Student: What surface of the target, a molybdenum cofactor carrier from a Rhodospirillaceae bacterium, does this minibinder cover?

Target: MSSEPDSYVIDKIVSGGQTGVDRAALDAALRLGIECGGWCPLGRWAEDGEIAEHYPLQETESPDPAERTSLNVSESDGTLVLADEGLDDGSMLTVELAQKLGKSCLIFDFQGKGHVSDVRDWIVRDEVKILNVAGGRESTSPGIYELSIGFLTELFGSLKS

Starting binder: QEQLTPKQYERAKKIMRKLIGIFLKNGDIIDVKKYSQMFNVTEEDLIRFLEEEGLLHAIKEVN

Co-folded model of the target and the binder:
Amino acid sequence: MSSEPDSYVIDKIVSGGQTGVDRAALDAALRLGIECGGWCPLGRWAEDGEIAEHYPLQETESPDPAERTSLNVSESDGTLVLADEGLDDGSMLTVELAQKLGKSCLIFDFQGKGHVSDVRDWIVRDEVKILNVAGGRESTSPGIYELSIGFLTELFGSLKS
Amino acid sequence: QEQLTPKQYERAKKIMRKLIGIFLKNGDIIDVKKYSQMFNVTEEDLIRFLEEEGLLHAIKEVN
Repeated sequence: MSSEPDSYVIDKIVSGGQTGVDRAALDAALRLGIECGGWCPLGRWAEDGEIAEHYPLQETESPDPAERTSLNVSESDGTLVLADEGLDDGSMLTVELAQKLGKSCLIFDFQGKGHVSDVRDWIVRDEVKILNVAGGRESTSPGIYELSIGFLTELFGSLKS
Repeated sequence: QEQLTPKQYERAKKIMRKLIGIFLKNGDIIDVKKYSQMFNVTEEDLIRFLEEEGLLHAIKEVN
């Protein structure tokens, strides 16, 4: 078919590697051939166990998830937060950190009226090249991974240039 | 961007109330354009929310 490699408006997807939204972002990026990475807690900890080695994450110096969240926000150009049943404490922290650091941030509620194009338009408008993706974990938002992988696959596909 | 249905608005209010409370506690001044973009709501819906919460005085620009 096409002999040309795909190129995308964004350069890199980062997340903290947790279940749910974080994991969906990494999986969607890997499936589409978009560079991914980010910071995870010391020990590669997530609620489903040690984060698999194929996820190209760096460990922070602390097992405290707040440190990896701070680094993922501060080292990105913008943060997308995916929500289904409101924001859990980790997602609230992410938004607060983005606001404090003056970083662009968009909250997308799966139960709201928004569309993939809202997020795509935001990415283009704010020139987000390194996108941090955050949101609920599977234990607090059951089914959020499946919602997120579908949404993010569509979103990232729409960023193909 | 379309305005929210009443049910969608009630959901958005829960998120906005919590986060705007934190932002104000942190000393932020409400920027309607930036906040409406962050919450993915229209400026009209955000202003409606701020009026209902008694927060119009905290806006950088009142419309």

Tutor: It covers a helix bearing Met92, Val95 and Gln99, a strand bearing Ile107 and Asp109, and nearby loops. Every structure and binding outcome here is computed, not measured.

Student: Does the I22M mutant gain or lose affinity?

Tutor: Neither; predicted affinity is about unchanged. In the binder's first helix, Ile22 rests against target Glu96. Methionine also reaches target Met92, without evident benefit. The starting binder remains the working design.

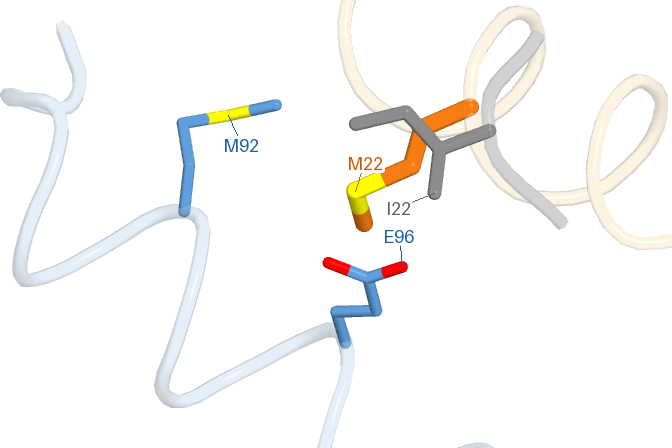
I22M beside target Met92 and Glu96, with the old side chain gray, the new one orange and target residues blue. Throughout, dashed lines are the polar contacts of just the one model drawn; the discussion ignores those that don't recur across predictions.

Student: Is complex formation favored or disfavored by N26M?

Tutor: It is predicted to be essentially unaffected. Further along that helix, methionine trades asparagine's hydrogen bond to target Glu96 for contact with Gln99, still touching Lys100. The exchange may roughly balance; Asn26 stays.

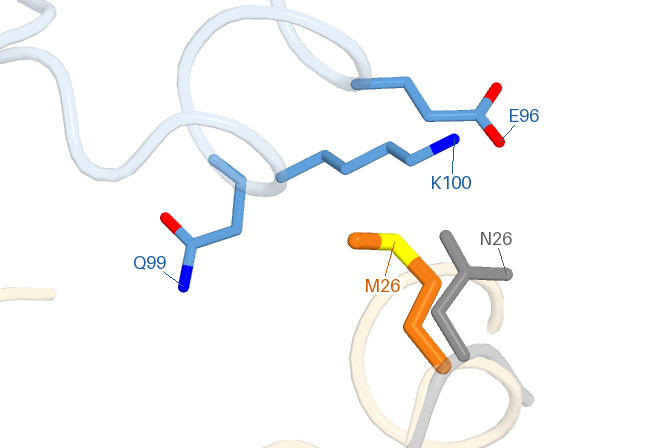
N26M with target Glu96, Gln99 and Lys100.

Student: Is Q37Y deleterious to binding?

Tutor: Yes, in the prediction. Both side chains lie against target Arg125 from the binder's second helix, so the contacts don't explain the loss. Gln37 stays.

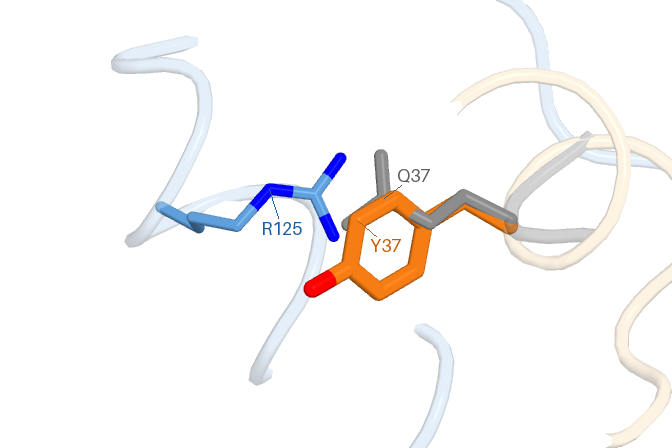
Q37Y with target Arg125.

Student: With M38Q, does the binder hold on any differently?

Tutor: Yes, its predicted hold is far weaker. Binder Met38 nestles against target Val95, Cys105 and Ile107. Glutamine keeps the backbone hydrogen bond to Ile107, but otherwise touches only Cys105. A polar amide probably suits this greasy patch poorly.

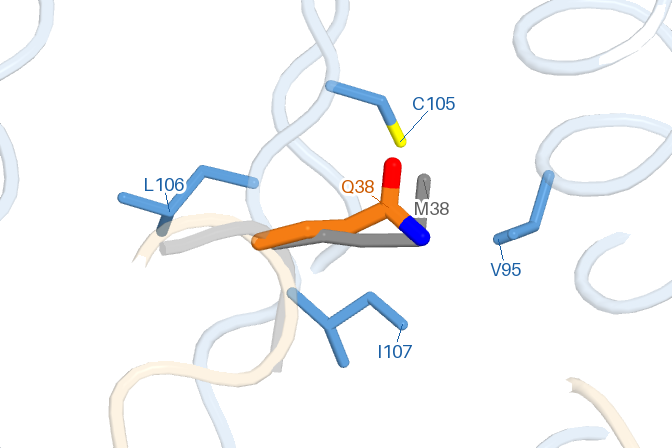
M38Q with target Val95, Cys105, Leu106 and Ile107.

Student: Do L19D, F23Y and F39I together gain or lose affinity?

Tutor: They lose heavily in the prediction, with no reliable placement of the binder. Originally, Leu19 meets target Leu87, Met92 and Val95; Phe23 meets Val95 and Gln99; Phe39 meets Ile107. Burying aspartate's charge could be costly, but no edit is isolated.

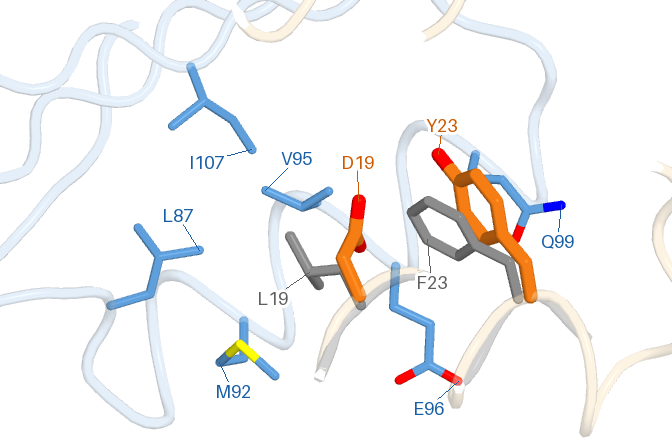
F23Y and L19D laid onto the earlier pose, near target Leu87, Met92, Val95 and Gln99.

Student: Do E2Q, I22V and M38G favor complex formation?

Tutor: It is predicted to be strongly disfavored, and the pose is uncertain. Binder Glu2 had touched target Lys113, and Ile22 Glu96. Glycine removes Met38's hydrophobic side chain, a plausible cause given M38Q, though the others may contribute.

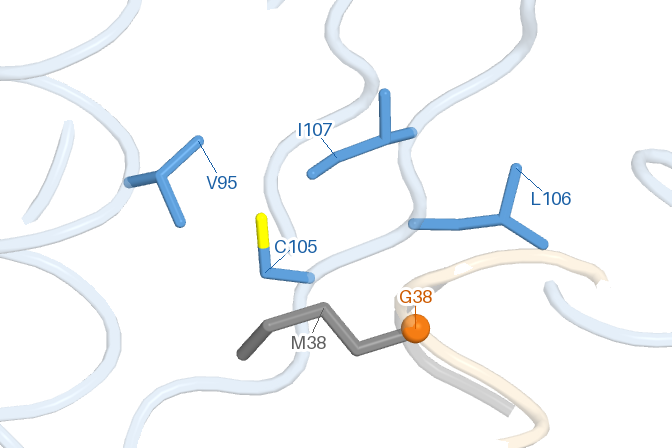
M38G laid onto the earlier pose, with target Val95, Cys105, Leu106 and Ile107.

Student: Are R11N, I22Y and F23S deleterious?

Tutor: Severely, by prediction, leaving no trustworthy pose. Binder Arg11 had formed a salt bridge with target Asp109 and a hydrogen bond to Asp84's backbone. Asparagine lacks that charge, tyrosine adds bulk near target Glu96, and serine removes the ring covering Val95. Any could matter.

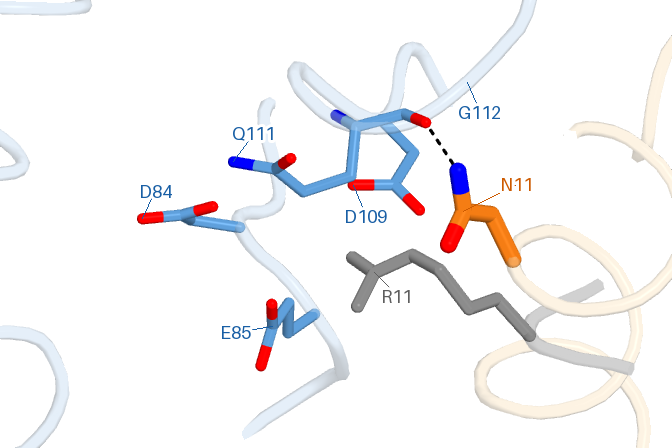
R11N with target Asp84, Glu85, Asp109, Gln111 and Gly112.

Student: Does R11M alone change the hold?

Tutor: Yes, the modelled binder loses hold. Methionine touches target Glu85 and Gln111 but forms neither of arginine's polar bonds, which may outweigh the contacts gained elsewhere. The working design is unchanged.

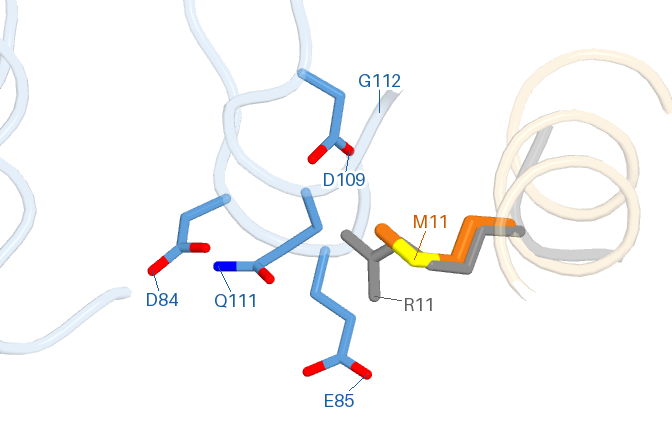
R11M with target Asp84, Glu85, Asp109, Gln111 and Gly112.

Student: Does Q3E gain or lose affinity?

Tutor: Neither, to judge by the prediction. This residue in the binder's opening loop only grazes target Lys113 either way, probably too loosely for the charge to count. Gln3 stays.

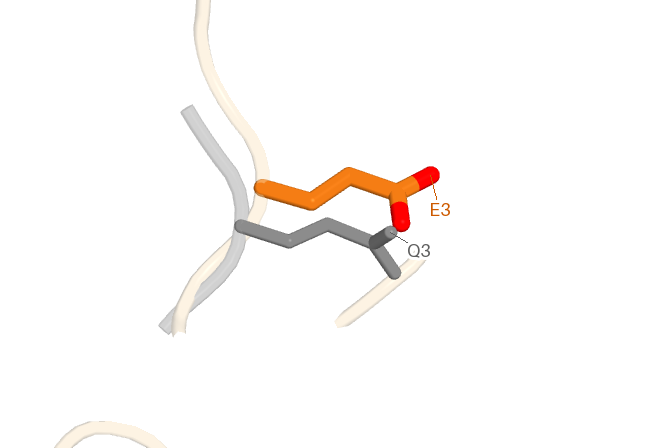
Q3E, with no target residue close enough to draw.

Student: How do L4M, L19W and D28L affect complex formation?

Tutor: It is computed to be strongly disfavored, with no dependable pose. Binder Leu4 is peripheral, but tryptophan may crowd Leu19's site by target Met92, and leucine cannot make Asp28's side-chain hydrogen bond to target Gln99. Their effects can't be separated.

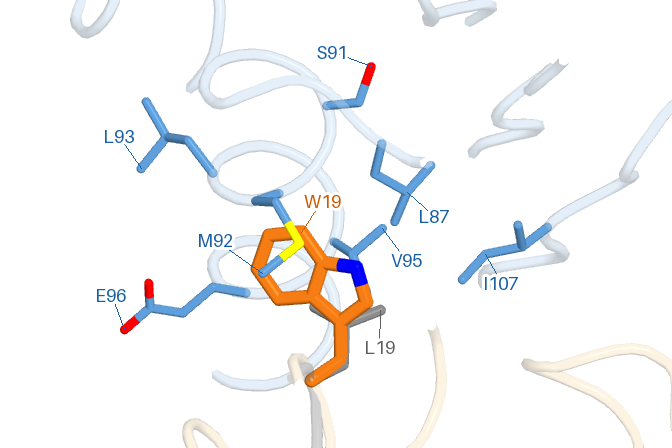
L19W laid onto the earlier pose, near target Leu87, Met92, Val95 and Ile107.

Student: Is K18Y deleterious?

Tutor: Yes, markedly so in the prediction. From the first helix, lysine and tyrosine both touch target Met92, so the contacts offer no explanation. Lys18 stays.

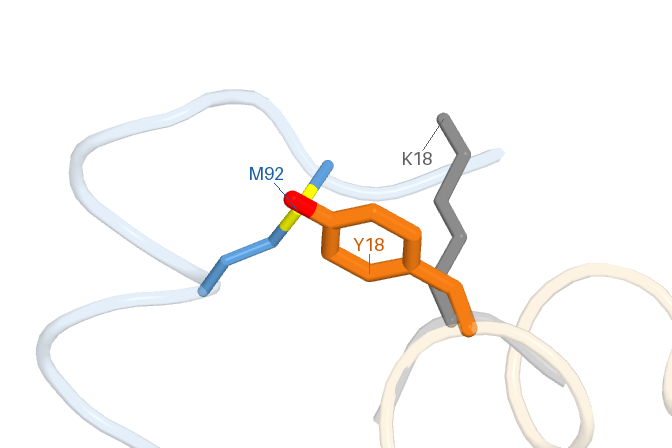
K18Y with target Met92.

Student: With I15M, F23W and Q37R, does the hold change?

Tutor: It is predicted to weaken greatly. Methionine presses on target Leu87 and Ile107, which isoleucine only brushed, and tryptophan keeps phenylalanine's partners. Arginine puts a positive charge beside target Arg125, so repulsion is a suspect, though unproven.

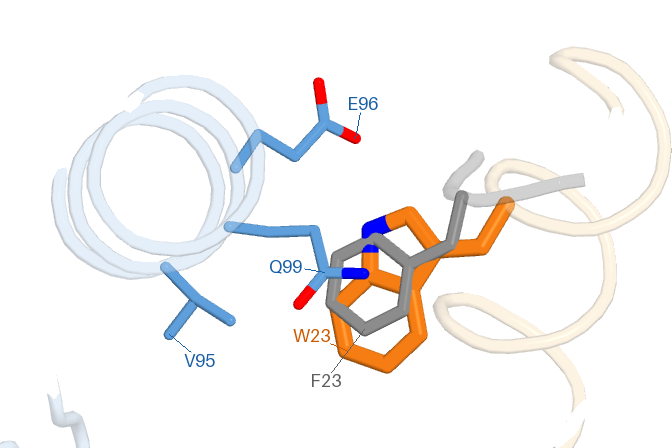
F23W with target Val95, Glu96 and Gln99.

Student: Do I15L, F23H and D28I gain or lose affinity?

Tutor: Predicted affinity falls sharply, and the binder's position is unresolved. Leucine reshapes a light contact near target Ile107, histidine brings polarity toward Val95, and isoleucine lacks aspartate's ability to bond with Gln99. The blame can't be assigned.

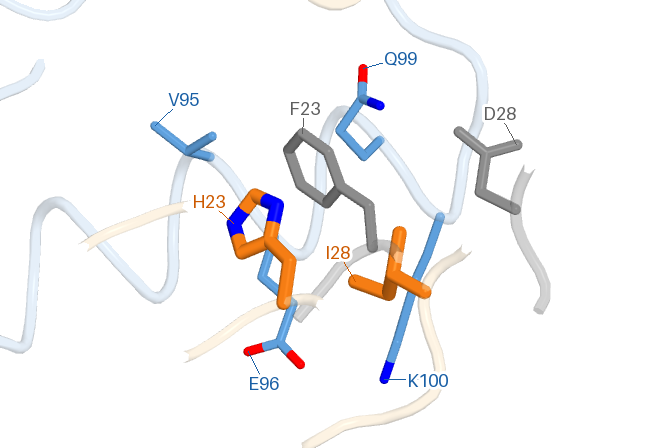
F23H and D28I with target Val95, Glu96, Gln99 and Lys100.

Student: Do Q8E, L19V and N26M favor complex formation?

Tutor: They do, in the prediction. Glutamate, like glutamine, lies against target Lys113, now with a complementary charge. Valine keeps target Met92 and Val95 but lets go of Leu87, while binder Ile15 settles against target Ile107 and Asp109. Methionine spans target Glu96, Gln99 and Lys100, though alone it was neutral. A smaller residue 19 may seat the helix better, but credit belongs to the set, which enters the working design.

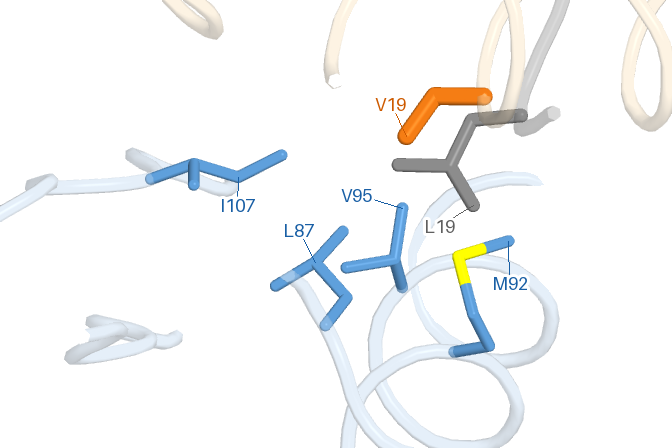
L19V with target Leu87, Met92, Val95 and Ile107.

Student: Is E8L deleterious?

Tutor: No, it is predicted to be about neutral. Leucine retains target Lys113 and adds Gly112, suggesting that a negative charge isn't essential here. Glu8 stays.

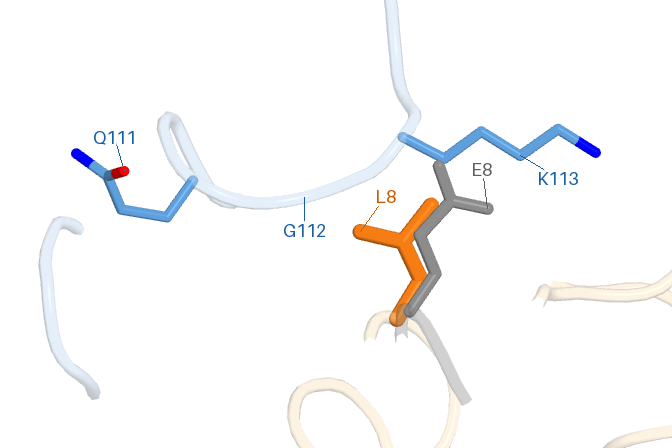
E8L with target Gln111, Gly112 and Lys113.

Student: Does R11S change the hold?

Tutor: Yes, the modelled binder holds on better. In the working design, Arg11 no longer pairs with target Asp109 and merely touches Gln111. Serine hydrogen-bonds to Asp109, while binder Glu8 gains a salt bridge to target Lys113 and Ile15 reaches target Leu87. A small hydrogen-bond donor may let the helix nestle in, which methionine could not offer. R11S is carried forward.

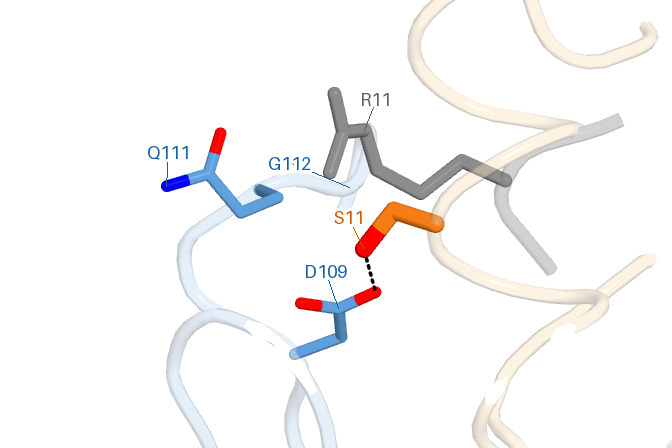
R11S with target Asp109, Gln111 and Gly112.

Student: Do L4M, K18Y and V19R gain or lose affinity?

Tutor: A large loss is predicted, without a credible pose. Binder Lys18 now bonds to target Asp89 and Leu87's backbone, and tyrosine forfeits its charge. Arginine brings charge toward hydrophobic target Met92 and Val95. Either may hurt, and L4M isn't isolated.

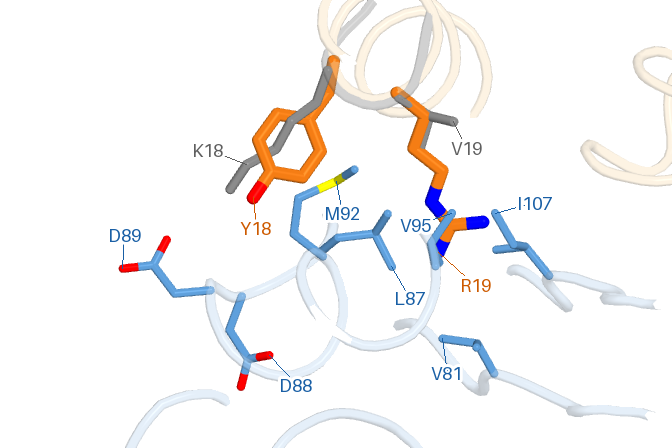
K18Y and V19R laid onto the earlier pose, near target Leu87, Asp89, Met92 and Val95.

Student: Is complex formation favored by Q3Y, T5D and V19W?

Tutor: It is predicted to be strongly disfavored, with no convincing arrangement. Binder Gln3 and Thr5 only skim target Lys113, so tryptophan crowding Met92 and Val95 is the likelier cause, though untested alone.

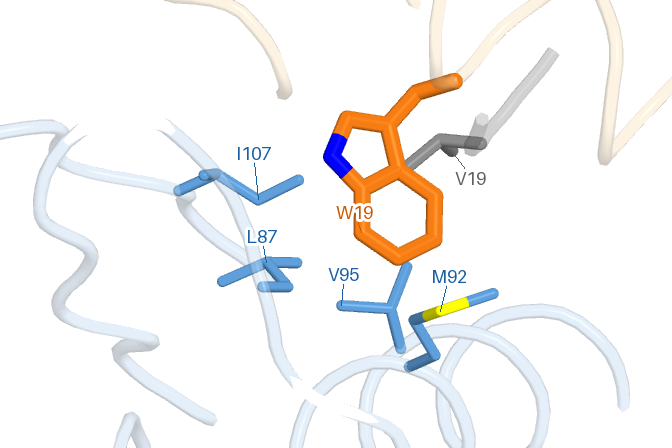
V19W with target Leu87, Met92, Val95 and Ile107.

Student: Which design comes out best overall?

Tutor: The one carrying Q8E, R11S, L19V and N26M. It is predicted to bind far better than the start, with a confidently modelled interface.

Final binder: QEQLTPKEYESAKKIMRKVIGIFLKMGDIIDVKKYSQMFNVTEEDLIRFLEEEGLLHAIKEVN

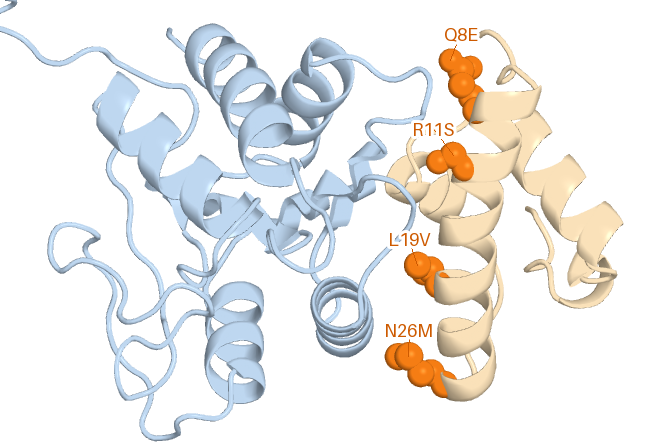
The final complex, with the target pale blue, the binder pale orange and side chains differing from the start as orange spheres.

Student: What does this target want from a binder?

Tutor: The predictions favor a hydrophobic center: binder Ile15, a compact Val19, Phe23, Met38 and Phe39 covering target Leu87, Met92, Val95 and Ile107. Met38 also pairs its backbone with that of Ile107.

Around this, they favor polar partners: binder Ser11 for target Asp109, Lys18 for Asp89, Asp28 for Gln99 and Asn40 for Asp118. Binder positions 3, 8, 22 and 26 tolerate the single edits tried.

They disfavor glutamine at 38, tyrosine at 18 or 37, and methionine at 11. Charge or great bulk at 19, and replacing Phe23 or Asp28, also look risky, though that evidence comes only from combined edits.